Editing an antibody Fv against a bacterial aspartate kinase

The starting design was an antibody Fv whose VH and VL loops sat across a short helix and neighbouring loops of a bacterial aspartate kinase. All structures and binding effects described here were predicted by computer, and none was measured. Residues are numbered sequentially along each chain.

Target: MLTLRRLNDTFAIHRWPVDSAIPAAAFSASWFSITRTDEELSLVIPSYITLPSTHRSDGWQALAVVGPLDFSLTGILAGLSGTLAQAGISIFAISTFDTDILLIKAEHMEAAMNSLQQAGYRIESAPTPTALT

Starting design: VH: DVQLQESGPSLVKPSQTLSLTCSVTGDSITSNWWSWIRKFPGNRLEYMGYVFVDDNPDYNPSLKSRISITRDTSKNQYYLDLNSVTTEDTATYYCANQDLDYWGQGTLVTVSA VL: DIVLTQSPATLSVTPGNSVSLSCRASQSVHRLLHWYQQKSHESPRLLIKFASTSASGIPSRFSGSGSGTDFTLSINSVETEDFGMYFCQQNLEVLYTFGGGTKLEIK

A model of the two together, with the target as the first chain:
Amino acid sequence: MLTLRRLNDTFAIHRWPVDSAIPAAAFSASWFSITRTDEELSLVIPSYITLPSTHRSDGWQALAVVGPLDFSLTGILAGLSGTLAQAGISIFAISTFDTDILLIKAEHMEAAMNSLQQAGYRIESAPTPTALT
Amino acid sequence: DVQLQESGPSLVKPSQTLSLTCSVTGDSITSNWWSWIRKFPGNRLEYMGYVFVDDNPDYNPSLKSRISITRDTSKNQYYLDLNSVTTEDTATYYCANQDLDYWGQGTLVTVSA
Amino acid sequence: DIVLTQSPATLSVTPGNSVSLSCRASQSVHRLLHWYQQKSHESPRLLIKFASTSASGIPSRFSGSGSGTDFTLSINSVETEDFGMYFCQQNLEVLYTFGGGTKLEIK
């Protein structure tokens, strides 16, 4: 049975020019994500860190899968995203070495958690403090 | 690694425009936002503003009607223009990178008649 | 606008003694607070980033602590080259602000 935890922070997603340097302030966050393609640098950053941006999307909240996931597991993200798609909820999904993180607009977070619980996923009953380093 | 160097006049008369150039080596100015900071007599530091992309600079509100920060990517330089200066604009002016861990050497600009 | 208040304005110390410098923010800046040293006729030098992380090449006698609104720069066993100005800077909002500075001088 898969358990998810709601993270405390609100996030912004920034689209920066492809050759941009990574902002050092991102490393002050307990979690951030940066993806570079030939066309953009995509940054997921806590909203309390204000960055210059030509394009940005605010108001994202996060559910993280609890515990390390083995690479041999299949269908983890597919199950989560499928459940939310059936509920009509858009996501921004990021996989790491150990886990998956789903970003969901704040206005849809309650519906998202309800849909995941109905599908048999466990959502931690109370938020735990997010460690900042 | 990254080096910044300010250049421009050391003396400007009141009501004129103060114009400075920052030359950057070791990094491309298109990949970062770039800052101007000044230090007044009496050791007060003021962040003046930055340029990131041409359509999205941002400036200290106390300067917003008088300041322009621009760049020339072909020369790897960025610029400060401060209009309508008074003696209160006398300061040492620094350029700096996005994280303020690399600073130019500073240039003293005196505003006097 | 995030205001940083540094205290004391001037701190007199005999070399070899330890000191602490204070910076207080008008609102939480989390750990996004940097410390700079500036000696006469020099550019500011980054000492501590993100409240407590030493910048490259900084002597271990410099350390930082704090989060939220209250921050401290500690200098253990002050050396004669440490005299000069010390500034805190918030890195939460890109239109950065600086504290008013603390002058560290020989007693």

VH W33, Y50 and F52 gathered around target P52, with W33 and F52 also reaching target W16. VH D99 and VL L32 and F50 covered the helix at target A24, A25 and S28, while VL H30 and L92 met target Y48. Backbone hydrogen bonds joined VH S31 to target A21 and VL L92 to target T50. Each candidate was made from, and compared with, the best design so far, called the incumbent.

The first candidate, VH V53Y in CDR-H2, was predicted to be neutral. Tyrosine kept valine's contact with target P17 and added hydrogen bonds to target T54 and the R15 backbone, while VL L32 lost target Y48. The new bonds may have merely replaced bonds to water. The incumbent stayed.

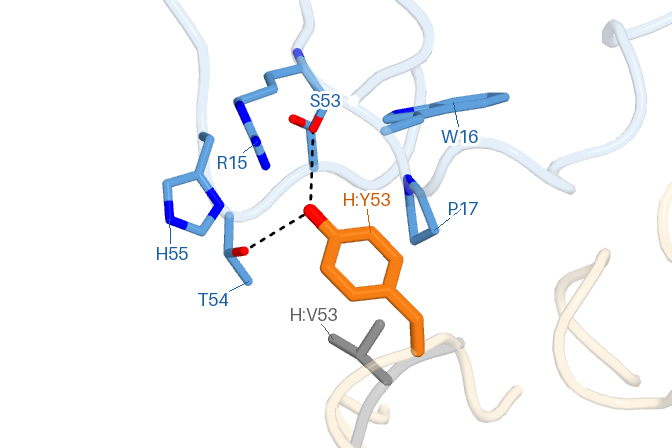
VH V53Y near target R15, P17 and T54, with the old side chain gray, the new one orange and target residues blue. In every panel, a dashed line is a polar contact in that particular model; some don't hold up in repeat predictions, and the text doesn't count them.

VH S31D, W33F and F52M together came out far behind in the prediction. No reliable pose emerged, so the new contacts were unknown. Shrinking one aromatic and removing another may have weakened the cover over target W16 and P52, but no edit could be blamed individually.

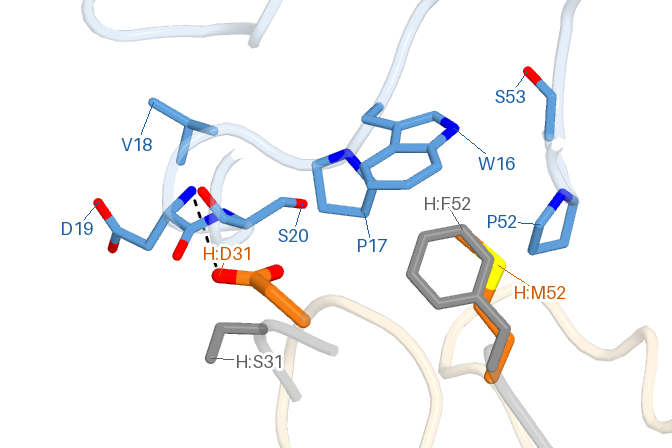
VH F52M and S31D near target W16, P17, S20 and P52.

VL N91S in CDR-L3 left the score about level and was not kept. Asparagine had only grazed target A25 and serine made no lasting contact, so there was apparently little to lose.

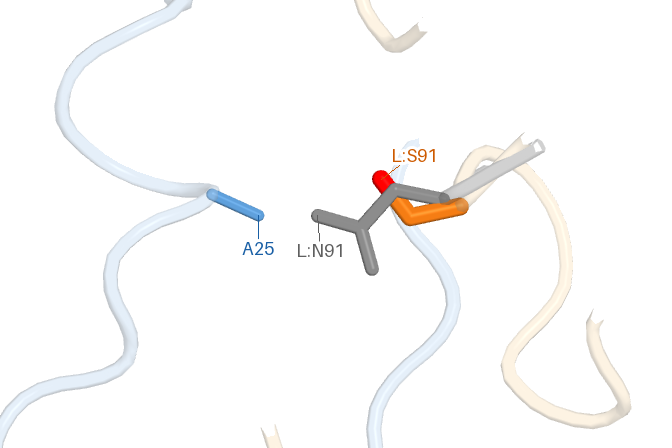
VL N91S near target A25.

VL L92I was predicted to bind better. Like leucine, isoleucine lay against target Y48 and bonded through its backbone to target T50, so the contacts did not explain the gain. Branching nearer the backbone may have favored the extended shape that suits such a bond. This candidate became the incumbent.

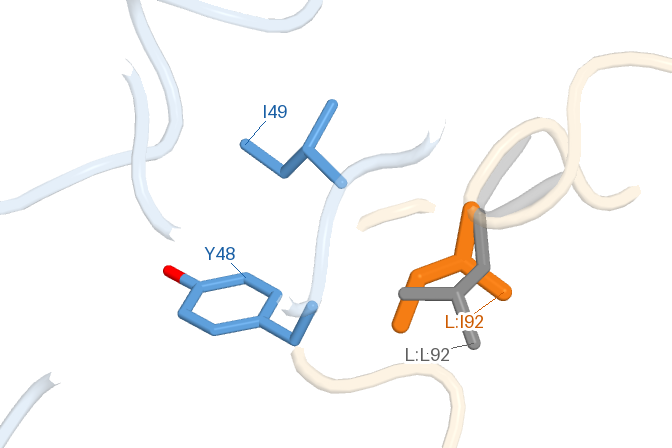
VL L92I beside target Y48 and I49.

Combining VH Q98Y with VL R31T and L32K was predicted to be strongly deleterious, and the complex could not be modelled with confidence. VH Q98 and VL R31 had hardly reached the target, whereas VL L32 had nestled against target A25, S28 and I49. A charge on that largely nonpolar patch was a plausible cause, though it was not tested alone.

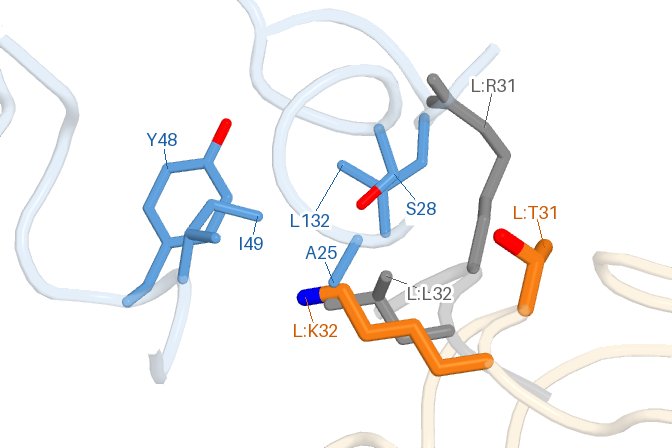
VL L32K and R31T near target A25, S28, Y48 and I49.

VL T53E in CDR-L2 came out ahead in the prediction and was carried forward. Neither threonine nor glutamate made steady contact with the target. The added negative charge might have acted at a distance or on the binder's own loops, but the contacts gave no explanation.

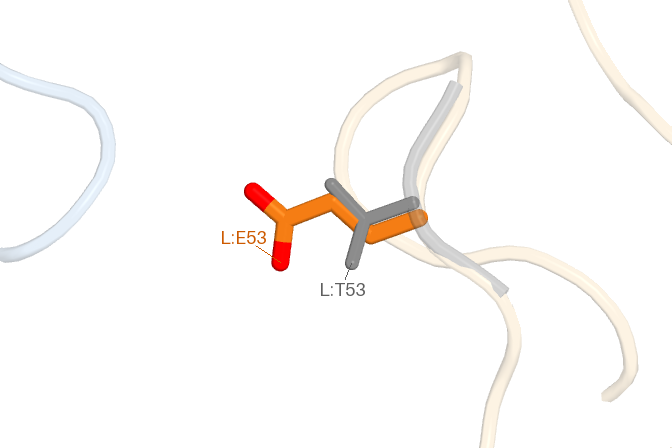
VL T53E, with no target residue close enough to be drawn.

VL H30M, R31Y and I92L made a candidate far inferior by the score, with no dependable pose. In the incumbent, VL H30 and I92 flanked target Y48, and VL R31 hydrogen-bonded to the target S28 backbone. Leucine at VL 92 had supported a pose before, so suspicion fell more on the CDR-L1 edits or on the combination.

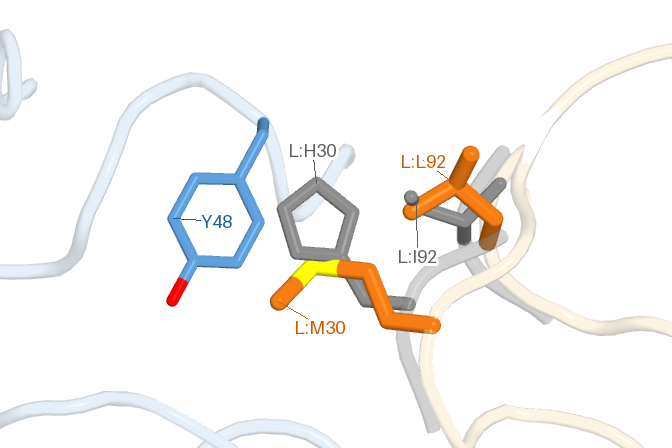
VL I92L and H30M around target Y48.

VL V94Q was predicted to bind worse and was dropped. Valine had rested against target T50 and P52, and glutamine kept only P52. A compact nonpolar side chain probably fitted this loop more closely than a flexible polar one.

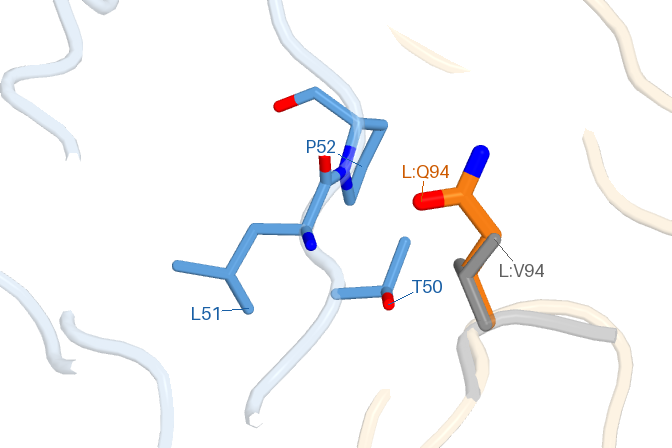
VL V94Q beside target T50, L51 and P52.

VH S31G, N32Y and F52W together were predicted to be beneficial. Glycine preserved the backbone bond to target A21, and tyrosine pressed against that alanine, which asparagine had only brushed. Tryptophan's larger ring system kept target W16 and P52 and extended to P17, S53 and T54.

Elsewhere, VL E93 came against target T50, VL V94 traded packing there for a backbone hydrogen bond, and VH W33 lost target P23. The credit could not be divided from this candidate alone, and all three edits entered the incumbent.

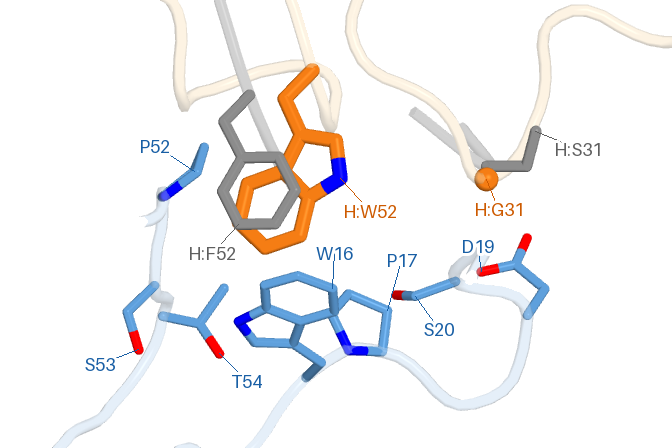
VH F52W and S31G near target W16, P17, P52, S53 and T54.

With VH D99H in CDR-H3, the design fell far behind in the prediction. Histidine still touched target A24 and hydrogen-bonded to its backbone, but VL E93 and V94 lost their links to target T50. Aspartate's small size and negative charge may have suited the start of the helix, where backbone amides seek acceptors. Keeping the local contacts was not enough, and aspartate stayed.

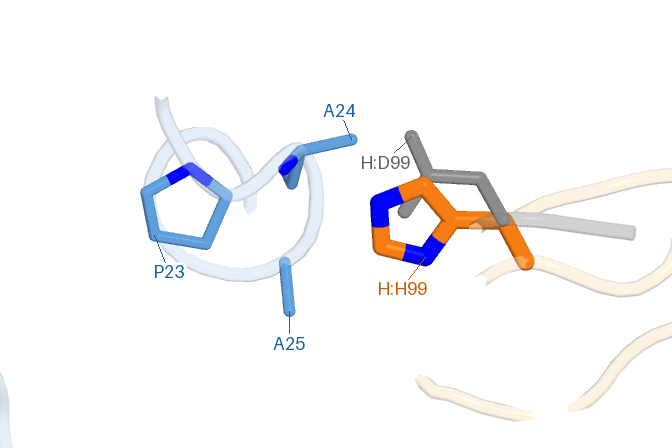
VH D99H beside target P23, A24 and A25.

VL L32T was inferior by the score and was set aside. Leucine had spanned target A25, S28, Y48 and I49. Threonine kept A25 and hydrogen-bonded to S28, while VL I92 picked up I49. The polar bond apparently did not repay the loss of a nonpolar side chain bridging helix and loop.

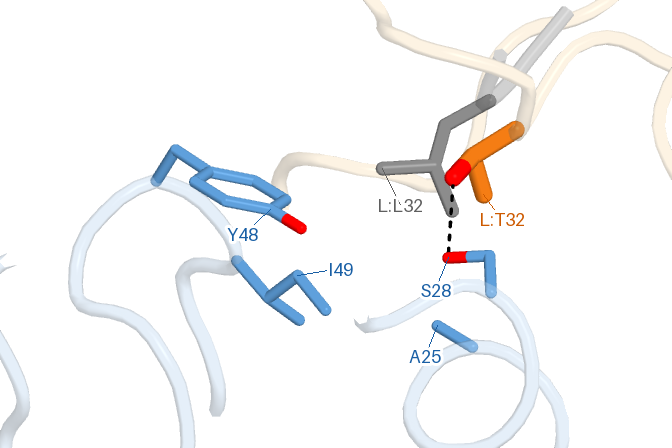
VL L32T among target A25, S28, Y48 and I49.

VL R31K made no appreciable difference to the prediction. In this incumbent, arginine only skimmed target F27 and S28, and lysine kept the charge without any stable contact. The position appeared peripheral, and arginine remained.

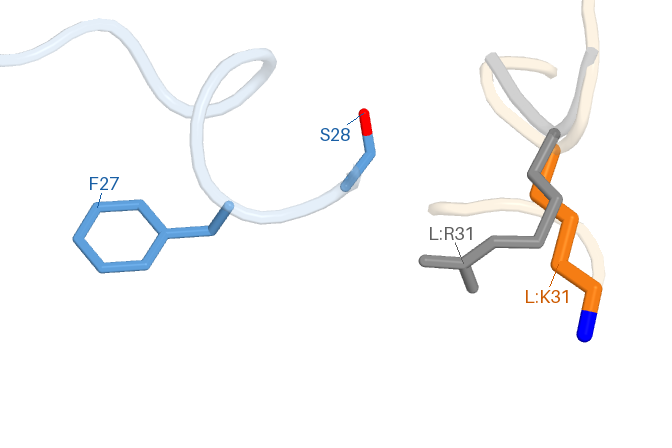
VL R31K near target F27 and S28.

A candidate carrying VH D99I with VL H30F and E93Q was predicted to bind far worse and yielded no trustworthy pose. The original residues had met target A24, Y48 and T50, respectively. Isoleucine's side chain could not supply aspartate's hydrogen bond, which fitted the earlier sensitivity of VH 99, but the VL edits might also have contributed.

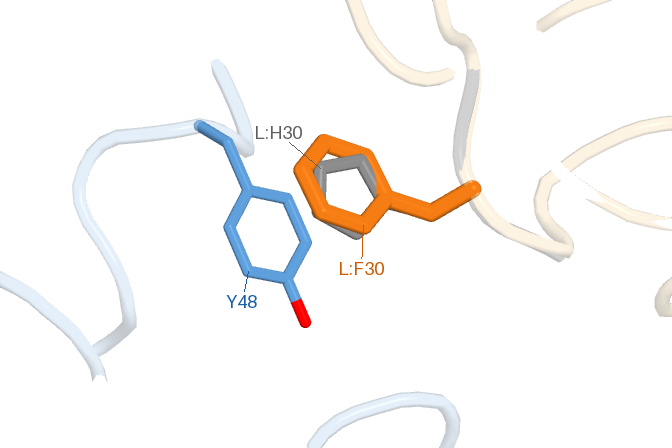
VL H30F near target Y48, with the variant laid onto the earlier design's pose.

The reversion VH W52F came out behind in the prediction. Phenylalanine held target W16 and P52 but gave up P17, S53 and T54. VH W33 regained target P23, and the links from VL E93 and V94 to target T50 disappeared. This isolated a benefit of tryptophan, probably from its broader surface, and it was retained. The shares of VH G31 and Y32 remained unknown.

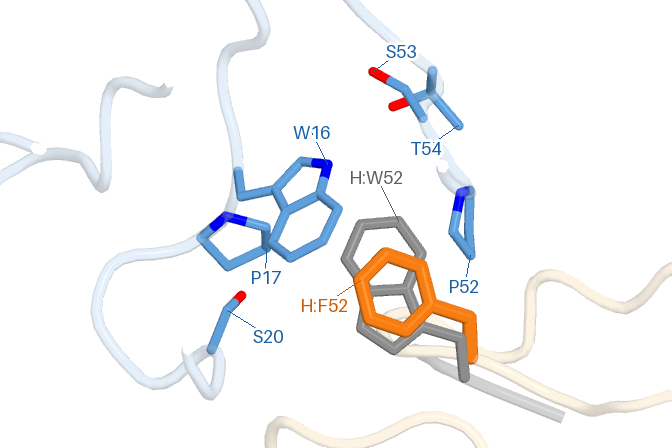
VH W52F near target W16, P17, P52, S53 and T54.

The prediction for VH Y50D was strongly deleterious. Tyrosine had lain against target P52, whereas aspartate made no sustained contact. VH W52 also lost target S53 and T54, and VL V94 touched target T50 in place of VL E93. Aromatic rings pair well with proline, and this one may also have supported the neighbouring tryptophan. The incumbent stood.

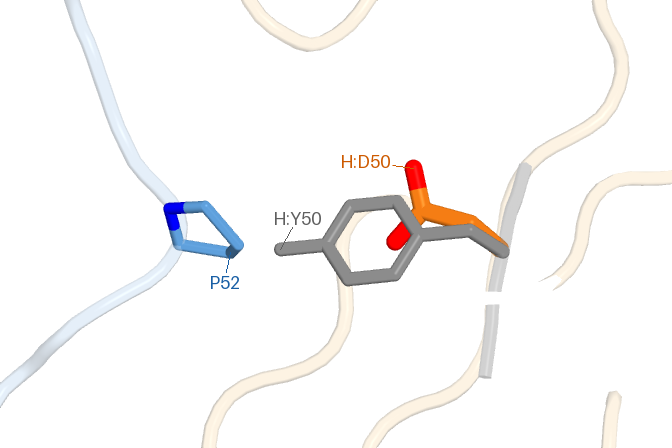
VH Y50D beside target P52.

VH Y50Q, W52I and V53F together were far inferior by the score. Glutamine scarcely reached target P52, and isoleucine kept only that proline from tryptophan's footprint. Phenylalanine met target P17 more fully than valine had, but VH D99 stopped packing against target A24 and the backbone bond from VL V94 to target T50 was lost. The result fitted a need for aromatics at VH 50 and 52, without separating the edits.

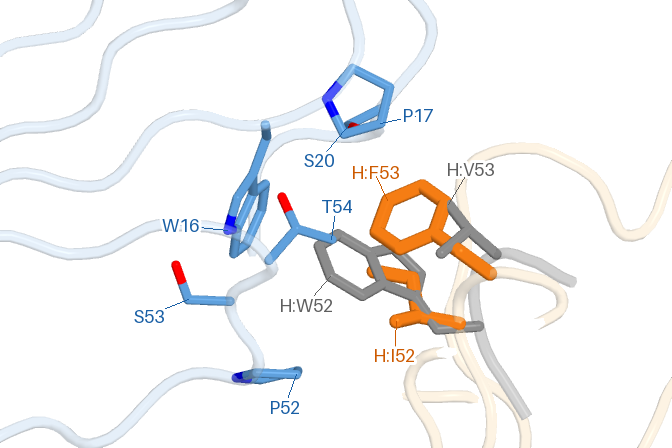
VH W52I and V53F near target W16, P17, P52 and T54.

The best design overall carried VH S31G, N32Y and F52W with VL L92I and T53E. It was predicted to bind far better than the starting design, and its interface was modelled with confidence.

Final design: VH: DVQLQESGPSLVKPSQTLSLTCSVTGDSITGYWWSWIRKFPGNRLEYMGYVWVDDNPDYNPSLKSRISITRDTSKNQYYLDLNSVTTEDTATYYCANQDLDYWGQGTLVTVSA VL: DIVLTQSPATLSVTPGNSVSLSCRASQSVHRLLHWYQQKSHESPRLLIKFASESASGIPSRFSGSGSGTDFTLSINSVETEDFGMYFCQQNIEVLYTFGGGTKLEIK

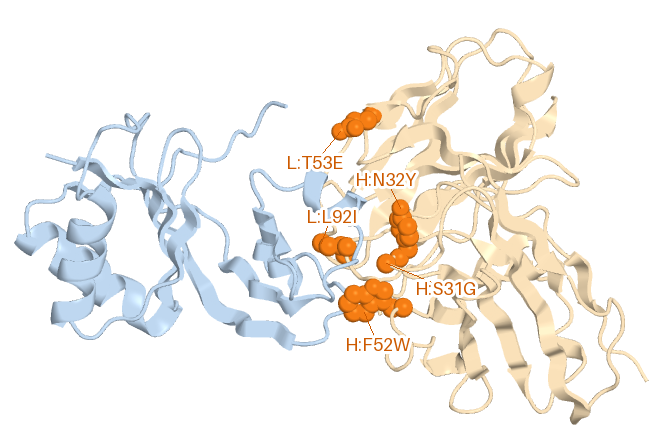
The whole final complex, with the target pale blue, the binder pale orange and side chains that differ from the start as orange spheres.

Against this target, the predictions favored aromatic cover around target P52, with tyrosine at VH 50 and tryptophan at VH 52, accompanied by VH W33. They favored aspartate at VH 99 beside target A24, leucine at VL 32 between helix and loop, and branched nonpolar residues along the target Y48 to P52 loop, namely isoleucine at VL 92 and valine at VL 94. Glutamate at VL 53 was preferred for unclear reasons. VH G31 and Y32 at target A21, VL H30 at target Y48 and VL F50 on the helix also formed part of the interface, though their individual worth was not established.

The predictions argued against shrinking the central aromatics, replacing VH D99, putting polar side chains at VL 32 or 94, and disturbing the backbone pairing with target T50. Broad, close packing was generally favored over added side-chain hydrogen bonds.